# Mutating an antibody Fv against the putative dimethylsulfoniopropionate lyase DddL

The target, DddL from Cereibacter sphaeroides: MHSLSERVEQLRLNDCPDWLYLLHEFDALYRQGSDGGSRPIRTHRKRVRDSLALIVEANPAVNDRPPEVKPVTAHLGRALDLGERGAVQGMSRALARVAGRLTWEYGYEKVPKALARKYAYCEILGPRGPICAERLILGFVLFAPSTTYPQHSHKDIEESYISVAGAWSENDAAVHAPGSLILNRPGLEHRITTGDLSPCLLAYAWTGSEERLNQPGMKLSSPRKARIEKGI

The starting Fv: VH: EVQLVQSGAEVKKPGESLKISCKASGYSFTSYWINWVRQMPGKGLEWMGRIYPGDSDTNYAGKFKDQVTISADKSISTAYLQWSSLKASDTAMYYCARLYDSWGYFDYWGQGTLVTVSS VL: DIQMTQSPSSLSASVGDRVTITCRASQDISNYLNWYQQKPGKAPKLLIYDASNLETGVPSRFSGSGSGTDFTFTISSLQPEDIATYYCQQYDNRPYTFGQGTKVEIK

Structure prediction before any mutation:
């Protein structure tokens, strides 16, 4: 007769005050800037906040991932320092408390070498964890100075970026200040360009159907083309 | 102003083909899903499927898969619902509806197309 | 497929009455549930999205609540123009599915 497997105590969000604090800063970040803005932006902010509130209330599982760094993560300390002096300093402090536990990765199966040195992302909440969720993905993208990153639009997903630190522009338009939200809507081309003096740290959120967010091989910032520029 | 205007009522016999249309205006046709919803006489609403006109990606509810064809012509901002061989059980009201932005709820509906199939 | 079960199938109430309709999903759908109103001969009209959010231009007597599997739609004070069939609809997973409908009539 074989012994049954031991029950394993599942780590949960309420046991993880630093993760919970980070999620409270995400809620605060998406609460900011409630003005007479466009209906799509107001709807998206509300969806992120409502979904996050439901997830937090459910006390989800937390499955820690092995920490992982990428070349760009050498900039993380400076990005957090810049963020602490800016409009969203609470987020920078919350992220700093878990910085050593982050799993930095690439959004593509095959990443151009030039881009691989200039960006990475980490998921905080989502299907891959560490905070488990099926109907919301939250995380951060870190860019080196002087980075051009092509984005994809998604037909079943709403995606937003909010600057935590550093300067960036979308599609070579006006520079966005920390705290500004950009909604990546279906059918629009998006290109992120960062300033040449400092790194850029963005918070991101994806809302969409559970089916889309949980698909195998699903990647954040799926490439429209896995190229920074023609001469790569 | 967003509008979805459907083709007129149809009276058909079993075995005939039919293609009904949903013409969109007032928004970027290629950037929103168009859904088809059936309502049989005296019955509730049934989602049949949808198309993303920008790339022709389609999804069907299982009971309608291989029973109908959903298509779009982006040059004239028109979505279609098509049968190769109608059955009497296809007698229903058919609505097209736009999915709000990228995901959510049906914010604009066509006026409906009544299809009557009888021998 | 996610089954949506509405209750009751029909009801009759007086003007000014509080009307409550329930909708149960066969699995957890978070708050990804909408309520539509359909008057005879007309296309459905969105009233409530994401369980509790009132669509622009919808009177405040309409409300919705719930999450997970159990949802409630309420008309706080029924009016003559509220005679219609009401449908819940989930959009958490395809196929998107509707409840069978609740017909509301005036006594």
């Amino acid at each position: 007769m074989h012994s049954l497997s031991e029950r394993v105590e599942q780590l949960r969000l309420n046991d993880c005050p630093d993760w919970l604090y980070l999620l409270h800063e995400f809620d605060a970040l998406y609460r900011q800037g409630s003005d007479g803005g466009s209906r799509p932006i107001r709807t998206h902010r509300k969806r992120v906040r409502d979904s996050l509130a439901l997830i937090v209330e459910a006390n989800p599982a937390v499955n820690d991932r092995p920490p992982e760094v990428k070349p760009v993560t050498a900039h993380l300390g400076r990005a957090l320092d810049l963020g602490e002096r800016g409009a969203v300093q609470g987020m920078s402090r919350a992220l700093a408390r878990v910085a050593g536990r982050l799993t930095w990765e690439y959004g593509y199966e095959k990443v151009p070498k030039a881009l691989a040195r200039k960006y990475a992302y980490c998921e905080i909440l989502g299907p891959r964890g560490p905070i488990c969720a099926e109907r919301l993905i939250l995380g951060f993208v870190l860019f080196a100075p002087s980075t051009t990153y092509p984005q994809h639009s998604h037909k079943d997903i709403e995606e937003s970026y909010i600057s935590v630190a550093g300067a960036w522009s979308e599609n070579d338009a006006a520079v966005h200040a920390p705290g500004s939200l950009i909604l990546n809507r279906p059918g629009l081309e998006h290109r992120i360009t960062t300033g040449d003096l400092s790194p850029c740290l963005l918070a991101y959120a994806w809302t969409g159907s559970e089916e889309r967010l949980n698909q195998p091989g699903m990647k954040l910032s799926s490439p429209r083309k896995a190229r920074i520029e023609k001469g790569i | 102003e967003v509008q979805l205007v459907q083709s007129g009522a149809e009276v058909k016999k079993p075995g005939e083909s039919l293609k009904i249309s949903c013409k969109a205006s007032g928004y970027s046709f290629t950037s929103y899903w168009i859904n088809w919803v059936r309502q049989m006489p005296g019955k509730g609403l049934e989602w049949m499927g949808r198309i993303y006109p920008g790339d022709s990606d389609t999804n069907y509810a299982g009971k309608f898969k291989d029973q109908v064809t959903i298509s779009a012509d982006k040059s004239i901002s028109t979505a279609y619902l098509q049968w190769s061989s109608l059955k009497a059980s296809d007698t229903a009201m058919y609505y097209c509806a736009r999915l709000y932005d990228s995901w959510g709820y049906f914010d604009y509906w066509g006026q409906g197309t009544l299809v009557t199939v009888s021998s | 497929d996610i089954q949506m079960t509405q209750s009751p199938s029909s009801l009759s109430a007086s003007v000014g009455d509080r009307v409550t309709i329930t909708c149960r999903a066969s699995q957890d759908i978070s708050n990804y549930l909408n309520w539509y109103q359909q008057k005879p001969g007309k296309a459905p009209k969105l009233l409530i999205y994401d369980a509790s959010n009132l669509e622009t231009g919808v009177p405040s007597r309409f409300s919705g609540s719930g999450s997970g599997t159990d949802f409630t739609f309420t008309i706080s004070s029924l009016q003559p123009e509220d005679i219609a069939t009401y449908y819940c609809q989930q959009y958490d997973n395809r196929p998107y599915t509707f409840g069978q409908g609740t017909k509301v009539e005036i006594k």

Antibody residues are marked VH or VL and numbered sequentially along each chain, not by an antibody scheme. Residues without a chain label belong to DddL.

The site was rich in charge. A helical stretch presented Arg39, Lys46, Arg47 and the hydrophobic Leu54, mostly to VL, which also reached Arg135 and Glu211. VH met the loops carrying Lys155, Asp156, Arg185 and Pro186. Every structure below, and every gain, loss or lack of change, was computed rather than measured.

## VH Ser31→Tyr and VL Asp50→Glu

This pair was predicted to be neutral against the starting Fv, which remained the baseline. In CDR-H1, VH Tyr31 lay against Pro186 and Gly187, which the serine had only grazed. In CDR-L2, VL Glu50 kept the salt bridge to Arg47 and added packing. CDR-H3 lost some contact with Thr43 and Pro186, perhaps cancelling these additions.

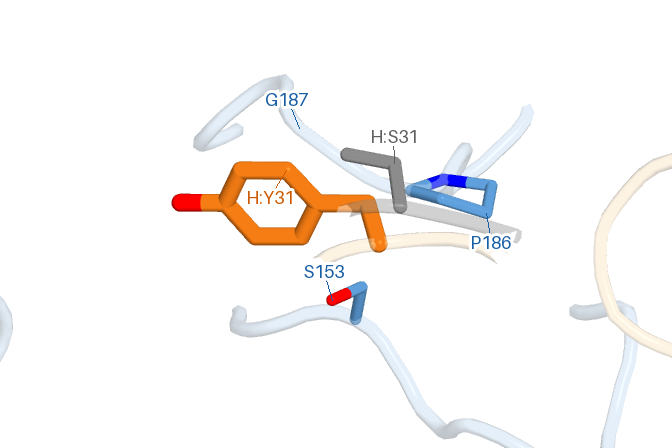
VH Ser31→Tyr beside Ser153, Pro186 and Gly187, with the old side chain gray, the new one orange and target residues blue. Throughout, dashed lines are the polar contacts of just the one model drawn; the text goes by what most predictions agree on, which may be fewer bonds.

## VH Asp101→His, VH Gly104→Ser and VL Asn31→Tyr

Predicted affinity was essentially unchanged, and the mutant was not kept. VH His101 replaced an acid uncomfortably close to Glu158 with a hydrogen-bond partner, but gave up the salt bridge to Arg185. VH Ser104 gained a hydrogen bond to Arg47, and VL Tyr31 spread along the helix from Arg47 to Leu54. Together, the extra contacts brought no net benefit.

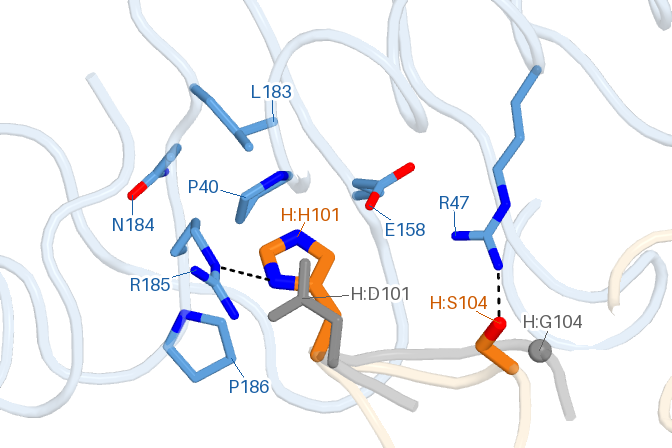
VH Asp101→His and VH Gly104→Ser with Arg47, Glu158, Arg185 and Pro186.

## VL Asn31→Tyr

On its own, this CDR-L1 mutation was predicted to be beneficial, and it entered the baseline. The asparagine had rested only against Leu54. The tyrosine covered Arg47, Asp50, Ser51 and Leu54, and hydrogen-bonded to Ser51 and the Arg47 backbone. A broad ring with a polar tip plausibly suited this partly hydrophobic, partly polar surface. By inference, the two VH mutations in the previous mutant had offset its benefit.

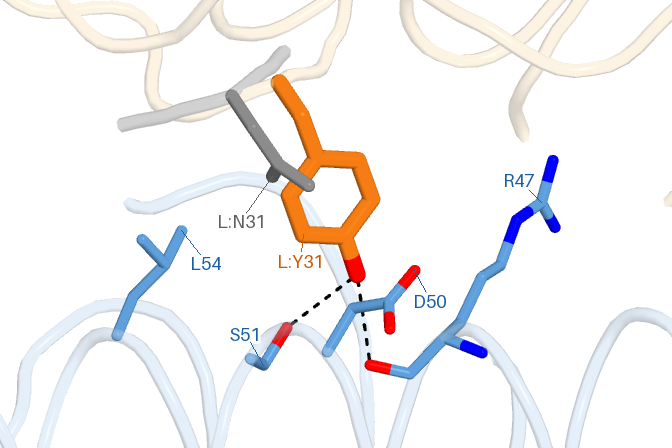
VL Asn31→Tyr with the target's Arg47, Asp50, Ser51 and Leu54.

## VH Asn59→Tyr, VL Tyr31→Asn and VL Asn93→Tyr

This mutant was predicted to be severely damaging and was dropped. It could not be placed reliably on DddL, so its contacts were unknown. Beforehand, VH Asn59 had made no consistent contact, and VL Asn93 had only brushed Glu210 and Glu211. Removing VL Tyr31 probably cost something, but the starting Fv had docked with asparagine there, suggesting that one or both new tyrosines also contributed.

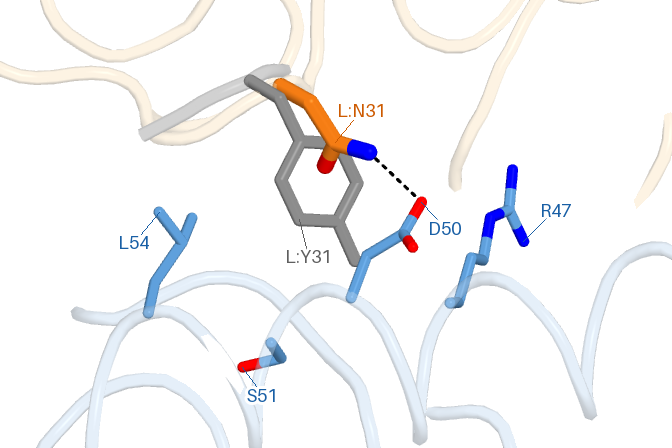
VL Tyr31→Asn with the target's Arg47, Asp50, Ser51 and Leu54.

## VH Ser102→Tyr and VL Tyr31→Asn

Predicted affinity was far lower, with no dependable binding geometry, so the baseline stood. VH Ser102 in CDR-H3 had been tucked against Asp156 and Ile157, hydrogen-bonding to the backbone of His154 and Ile157. Because this mutant amounted to the starting Fv plus VH Tyr102, a likely explanation was that the ring did not fit so close to the target's main chain.

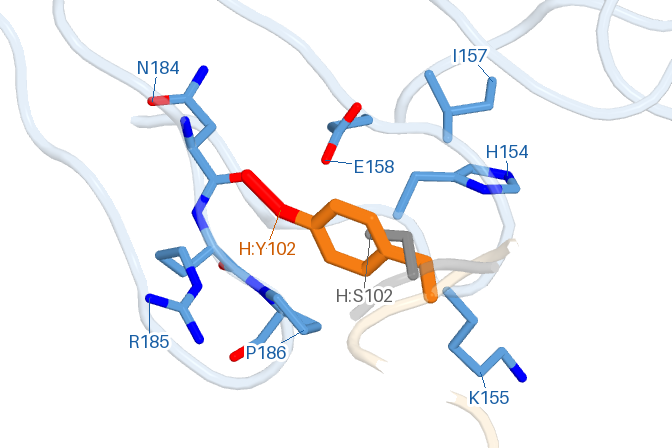
VH Ser102→Tyr among His154, Lys155, Ile157, Glu158 and Pro186.

## VH Ser102→Asn and VH Gly104→Asp

These CDR-H3 mutations were predicted to be strongly deleterious and were discarded. No trustworthy complex emerged. VH Gly104 had sat at the edge of Arg47, where an acid might look attractive, but glycine allows tight spaces and backbone angles that other residues do not. That could explain the loss, although this pair alone could not separate the two mutations.

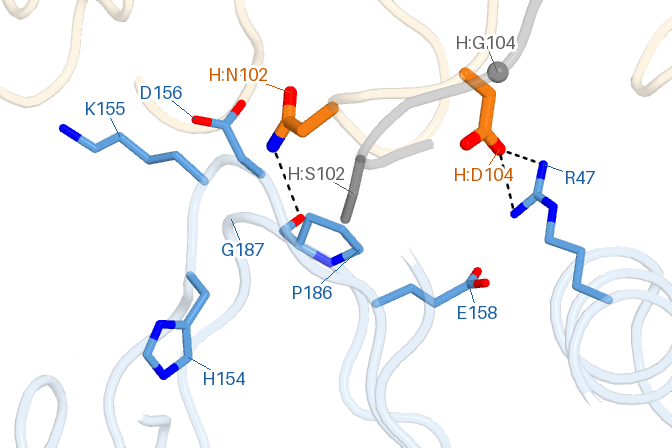
VH Ser102→Asn and VH Gly104→Asp near Arg47, His154, Lys155, Asp156 and Pro186.

## VH Ser102→Asn, VL Ser30→Tyr and VL Asn53→Tyr

The combination was predicted to be advantageous, and all three mutations joined the baseline. VH Asn102 traded the serine's hydrogen bonds for a main-chain bond with Asp156 and packing against Lys155 and Pro186. VL Tyr30 kept the contact with Arg135 and extended to Leu54 and Ile55, while VL Tyr53 engaged Lys46 much as the asparagine had.

Covering those two hydrophobic residues was a plausible source of the gain, though no mutation was isolated. The acceptance of VH Asn102 here also pointed to VH Asp104 as the likelier problem in the previous mutant.

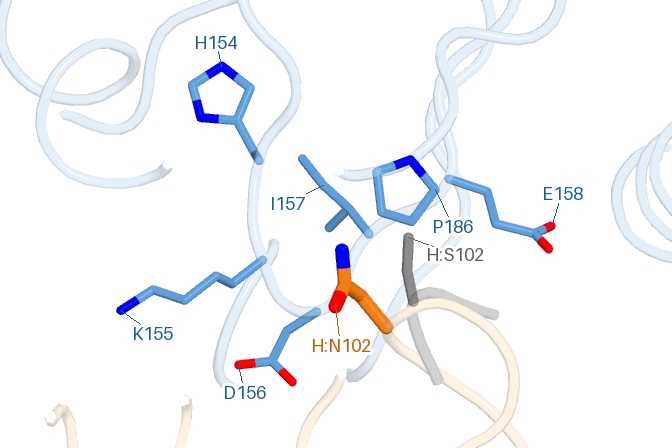
VH Ser102→Asn beside the His154 to Glu158 segment and Pro186.

## VL Asp50→Tyr, VL Glu55→Ser and VL Arg94→Ser

Predicted affinity fell steeply, and none of these was retained. The original side chains had formed salt bridges with Arg47, Arg39 and Glu211, respectively, and every replacement was uncharged. The mutant's placement was too uncertain to interpret. Charge pairing therefore seemed important collectively, without any one bridge being shown to be essential.

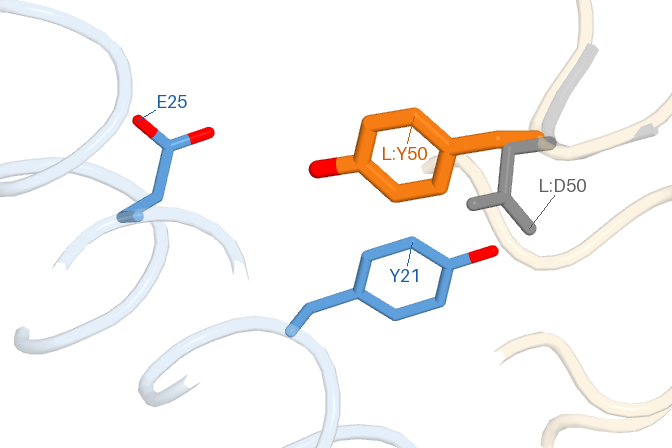
VL Asp50→Tyr with the target's Tyr21 and Glu25, the old binder superimposed on the new pose.

## VH Asp101→Ser, VH Asn102→Gln and VL Tyr53→Arg

This set was predicted to be deleterious, leaving the baseline unchanged. VH Ser101 lost the salt bridge to Arg185 and scarcely reached the target. VH Gln102 stayed against the Lys155 loop, hydrogen-bonding to the backbone of His154 instead of Asp156. VL Arg53 lost the hydrogen bond to Lys46 and brought a positive charge near it. The missing bridge was a reasonable suspect, but either other mutation could have contributed.

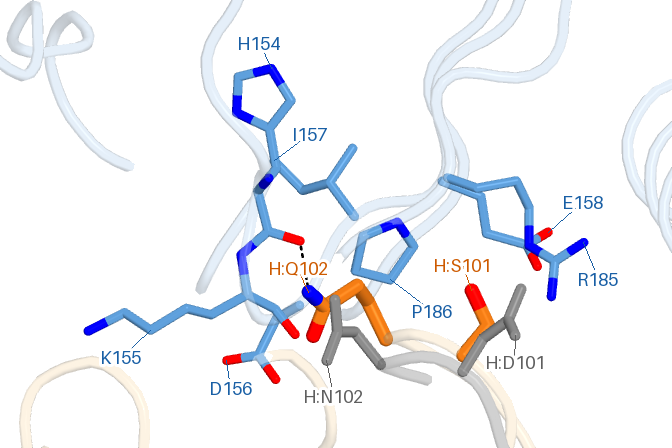
VH Asn102→Gln and VH Asp101→Ser with His154, Asp156, Glu158, Arg185 and Pro186.

## VL Tyr30→Trp and VL Tyr53→Arg

Predicted affinity was much higher, and this mutant became the baseline. VL Trp30 retained packing with Leu54, Ile55 and Arg135 and added Ser51. VL Arg53 lay against Lys46 without the tyrosine's hydrogen bond. Fuller coverage of the helix by the larger indole was the most visible explanation, but the two mutations shared the result. VL Arg53 was at least compatible with a large predicted gain, which shifted suspicion in the previous mutant toward CDR-H3.

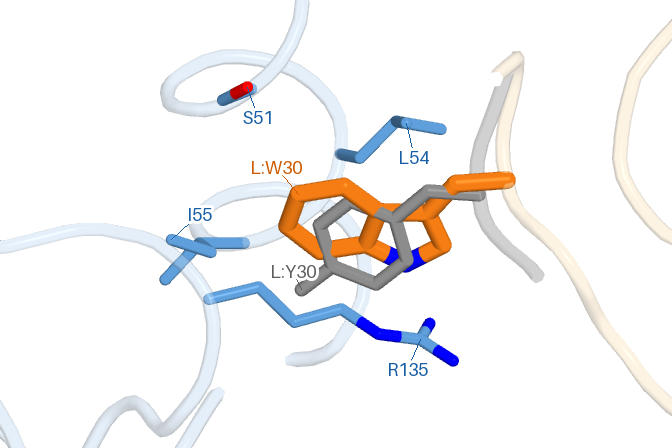
VL Tyr30→Trp with Ser51, Leu54, Ile55 and Arg135.

## VH Tyr100→Trp

This mutation was predicted to be tolerated without benefit, and it was not adopted. The tyrosine had made only glancing contact with Pro40 and Glu158, whereas the tryptophan settled against Pro40, Thr43 and Arg47. Nearby, VH Asn102 lost the hydrogen bonds it had made in the baseline to the His154 and Asp156 backbone. One part of CDR-H3 apparently gained at another's expense.

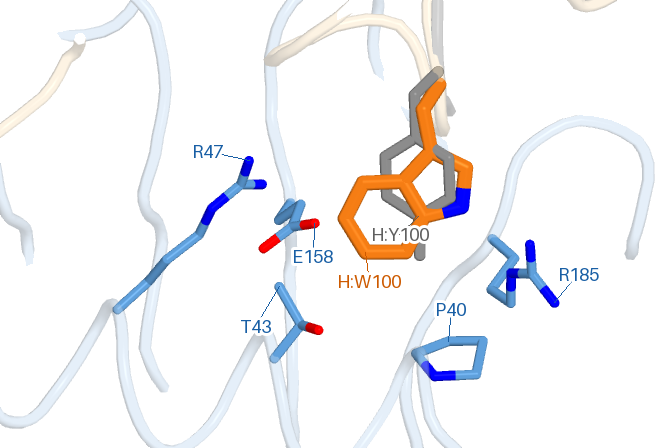
VH Tyr100→Trp among Pro40, Thr43, Arg47, Glu158 and Arg185.

## VH Asn102→Phe, VH Trp103→Tyr and VH Tyr105→Gln

The triple mutant was predicted to be highly damaging and was set aside, having produced no credible docking arrangement. In the baseline, VH Asn102 had bonded to the target's backbone, VH Trp103 had rested on Gly208 and Ser209, and VH Tyr105 had hydrogen-bonded to Arg39. An aromatic ring at VH 102 again accompanied a large loss, although disturbing its neighbours may have mattered as much.

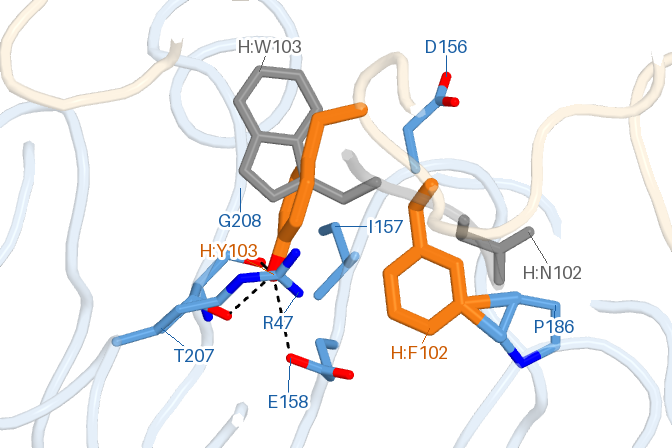
VH Asn102→Phe and VH Trp103→Tyr near Arg47, Asp156, Ile157, Pro186 and Gly208.

## VL Ser52→Asp

The predicted effect was neutral, so the serine stayed. It had made no persistent contact, while the aspartate formed a salt bridge with Lys46. Elsewhere, VL Thr56 lost its hydrogen bond to Arg39, and VH Arg50 came close to the like-charged Arg212. These shifts, or the cost of stripping water from the new ion pair, may have absorbed any gain.

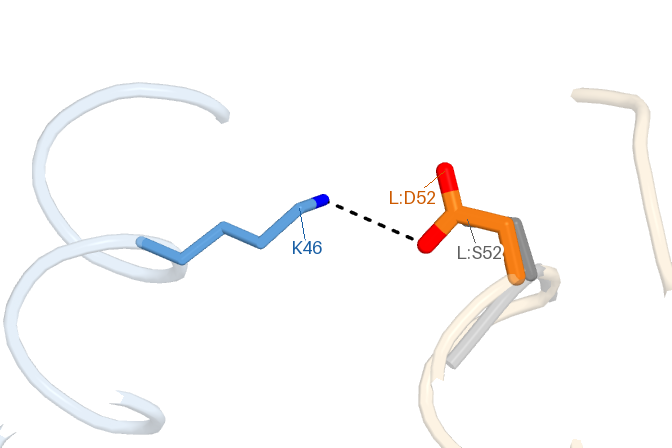
VL Ser52→Asp beside Lys46.

## VH Arg98→Lys and VL Tyr96→Trp

Predicted affinity was lower, and the baseline was retained. Neither position touched DddL consistently before or after mutation, so direct contacts did not explain the result. VH Asn102 did lose its hydrogen bonds to the His154 and Asp156 backbone, hinting at an indirect effect on loop shape. However, the same loss had accompanied a neutral outcome with VH Trp100.

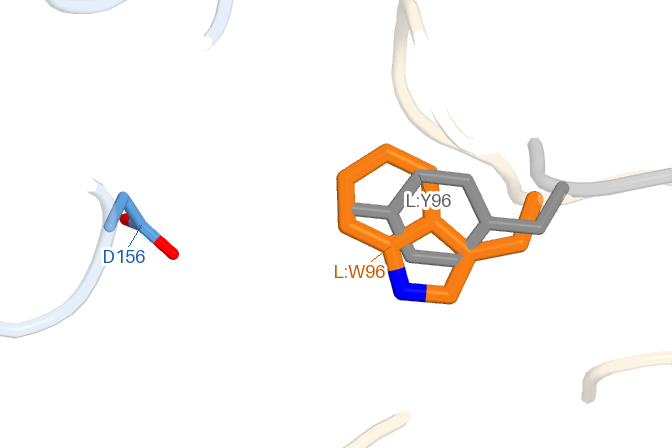
VL Tyr96→Trp shown with Asp156.

## The resulting design and what DddL asks of a binder

The best design overall: VH: EVQLVQSGAEVKKPGESLKISCKASGYSFTSYWINWVRQMPGKGLEWMGRIYPGDSDTNYAGKFKDQVTISADKSISTAYLQWSSLKASDTAMYYCARLYDNWGYFDYWGQGTLVTVSS VL: DIQMTQSPSSLSASVGDRVTITCRASQDIWYYLNWYQQKPGKAPKLLIYDASRLETGVPSRFSGSGSGTDFTFTISSLQPEDIATYYCQQYDNRPYTFGQGTKVEIK

It carried VH Ser102→Asn, VL Ser30→Trp, VL Asn31→Tyr and VL Asn53→Arg. Its predicted affinity was far higher than that of the starting Fv, and its interface was modelled with confidence.

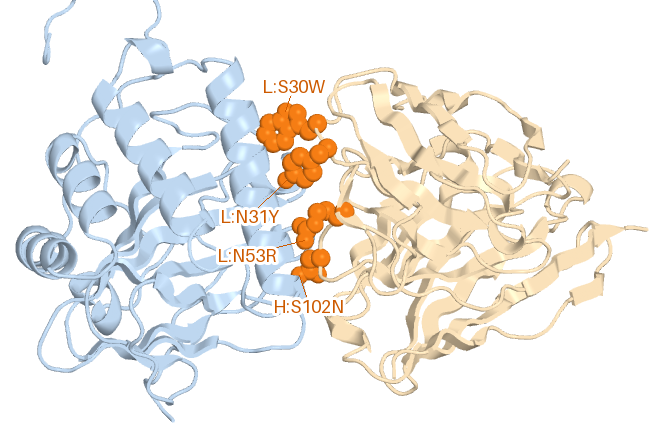
The whole final complex, with DddL pale blue, the Fv pale orange and side chains that differ from the start as orange spheres.

The predictions favored large aromatics in CDR-L1, over the helix from Arg47 to Ile55. Tyrosine at VL 31 had the cleanest support, while tryptophan at VL 30 was favored together with arginine at VL 53.

They also favored keeping the existing charge pairs: acids at VL 50 and 55 for Arg47 and Arg39, arginine at VL 94 for Glu211, and aspartate at VH 101 for Arg185. The bridges from VH Asp55 and VH Asp57 to Lys155, VH Arg50 to Asp156, and VL Asp92 to Arg135 were present in both the starting and final designs but were never tested.

In CDR-H3, the preferred pattern was a compact polar residue at VH 102, followed by the original tryptophan, glycine and tyrosine. The changes to avoid, all inferred from combined mutations, were aromatics at VH 102, aspartate at VH 104, removal of several VL salt bridges at once, and joint replacement of the non-contacting VH Arg98 and VL Tyr96. Extra contacts at VH 31, VH 100 or VL 52 came with losses elsewhere and brought no predicted advantage.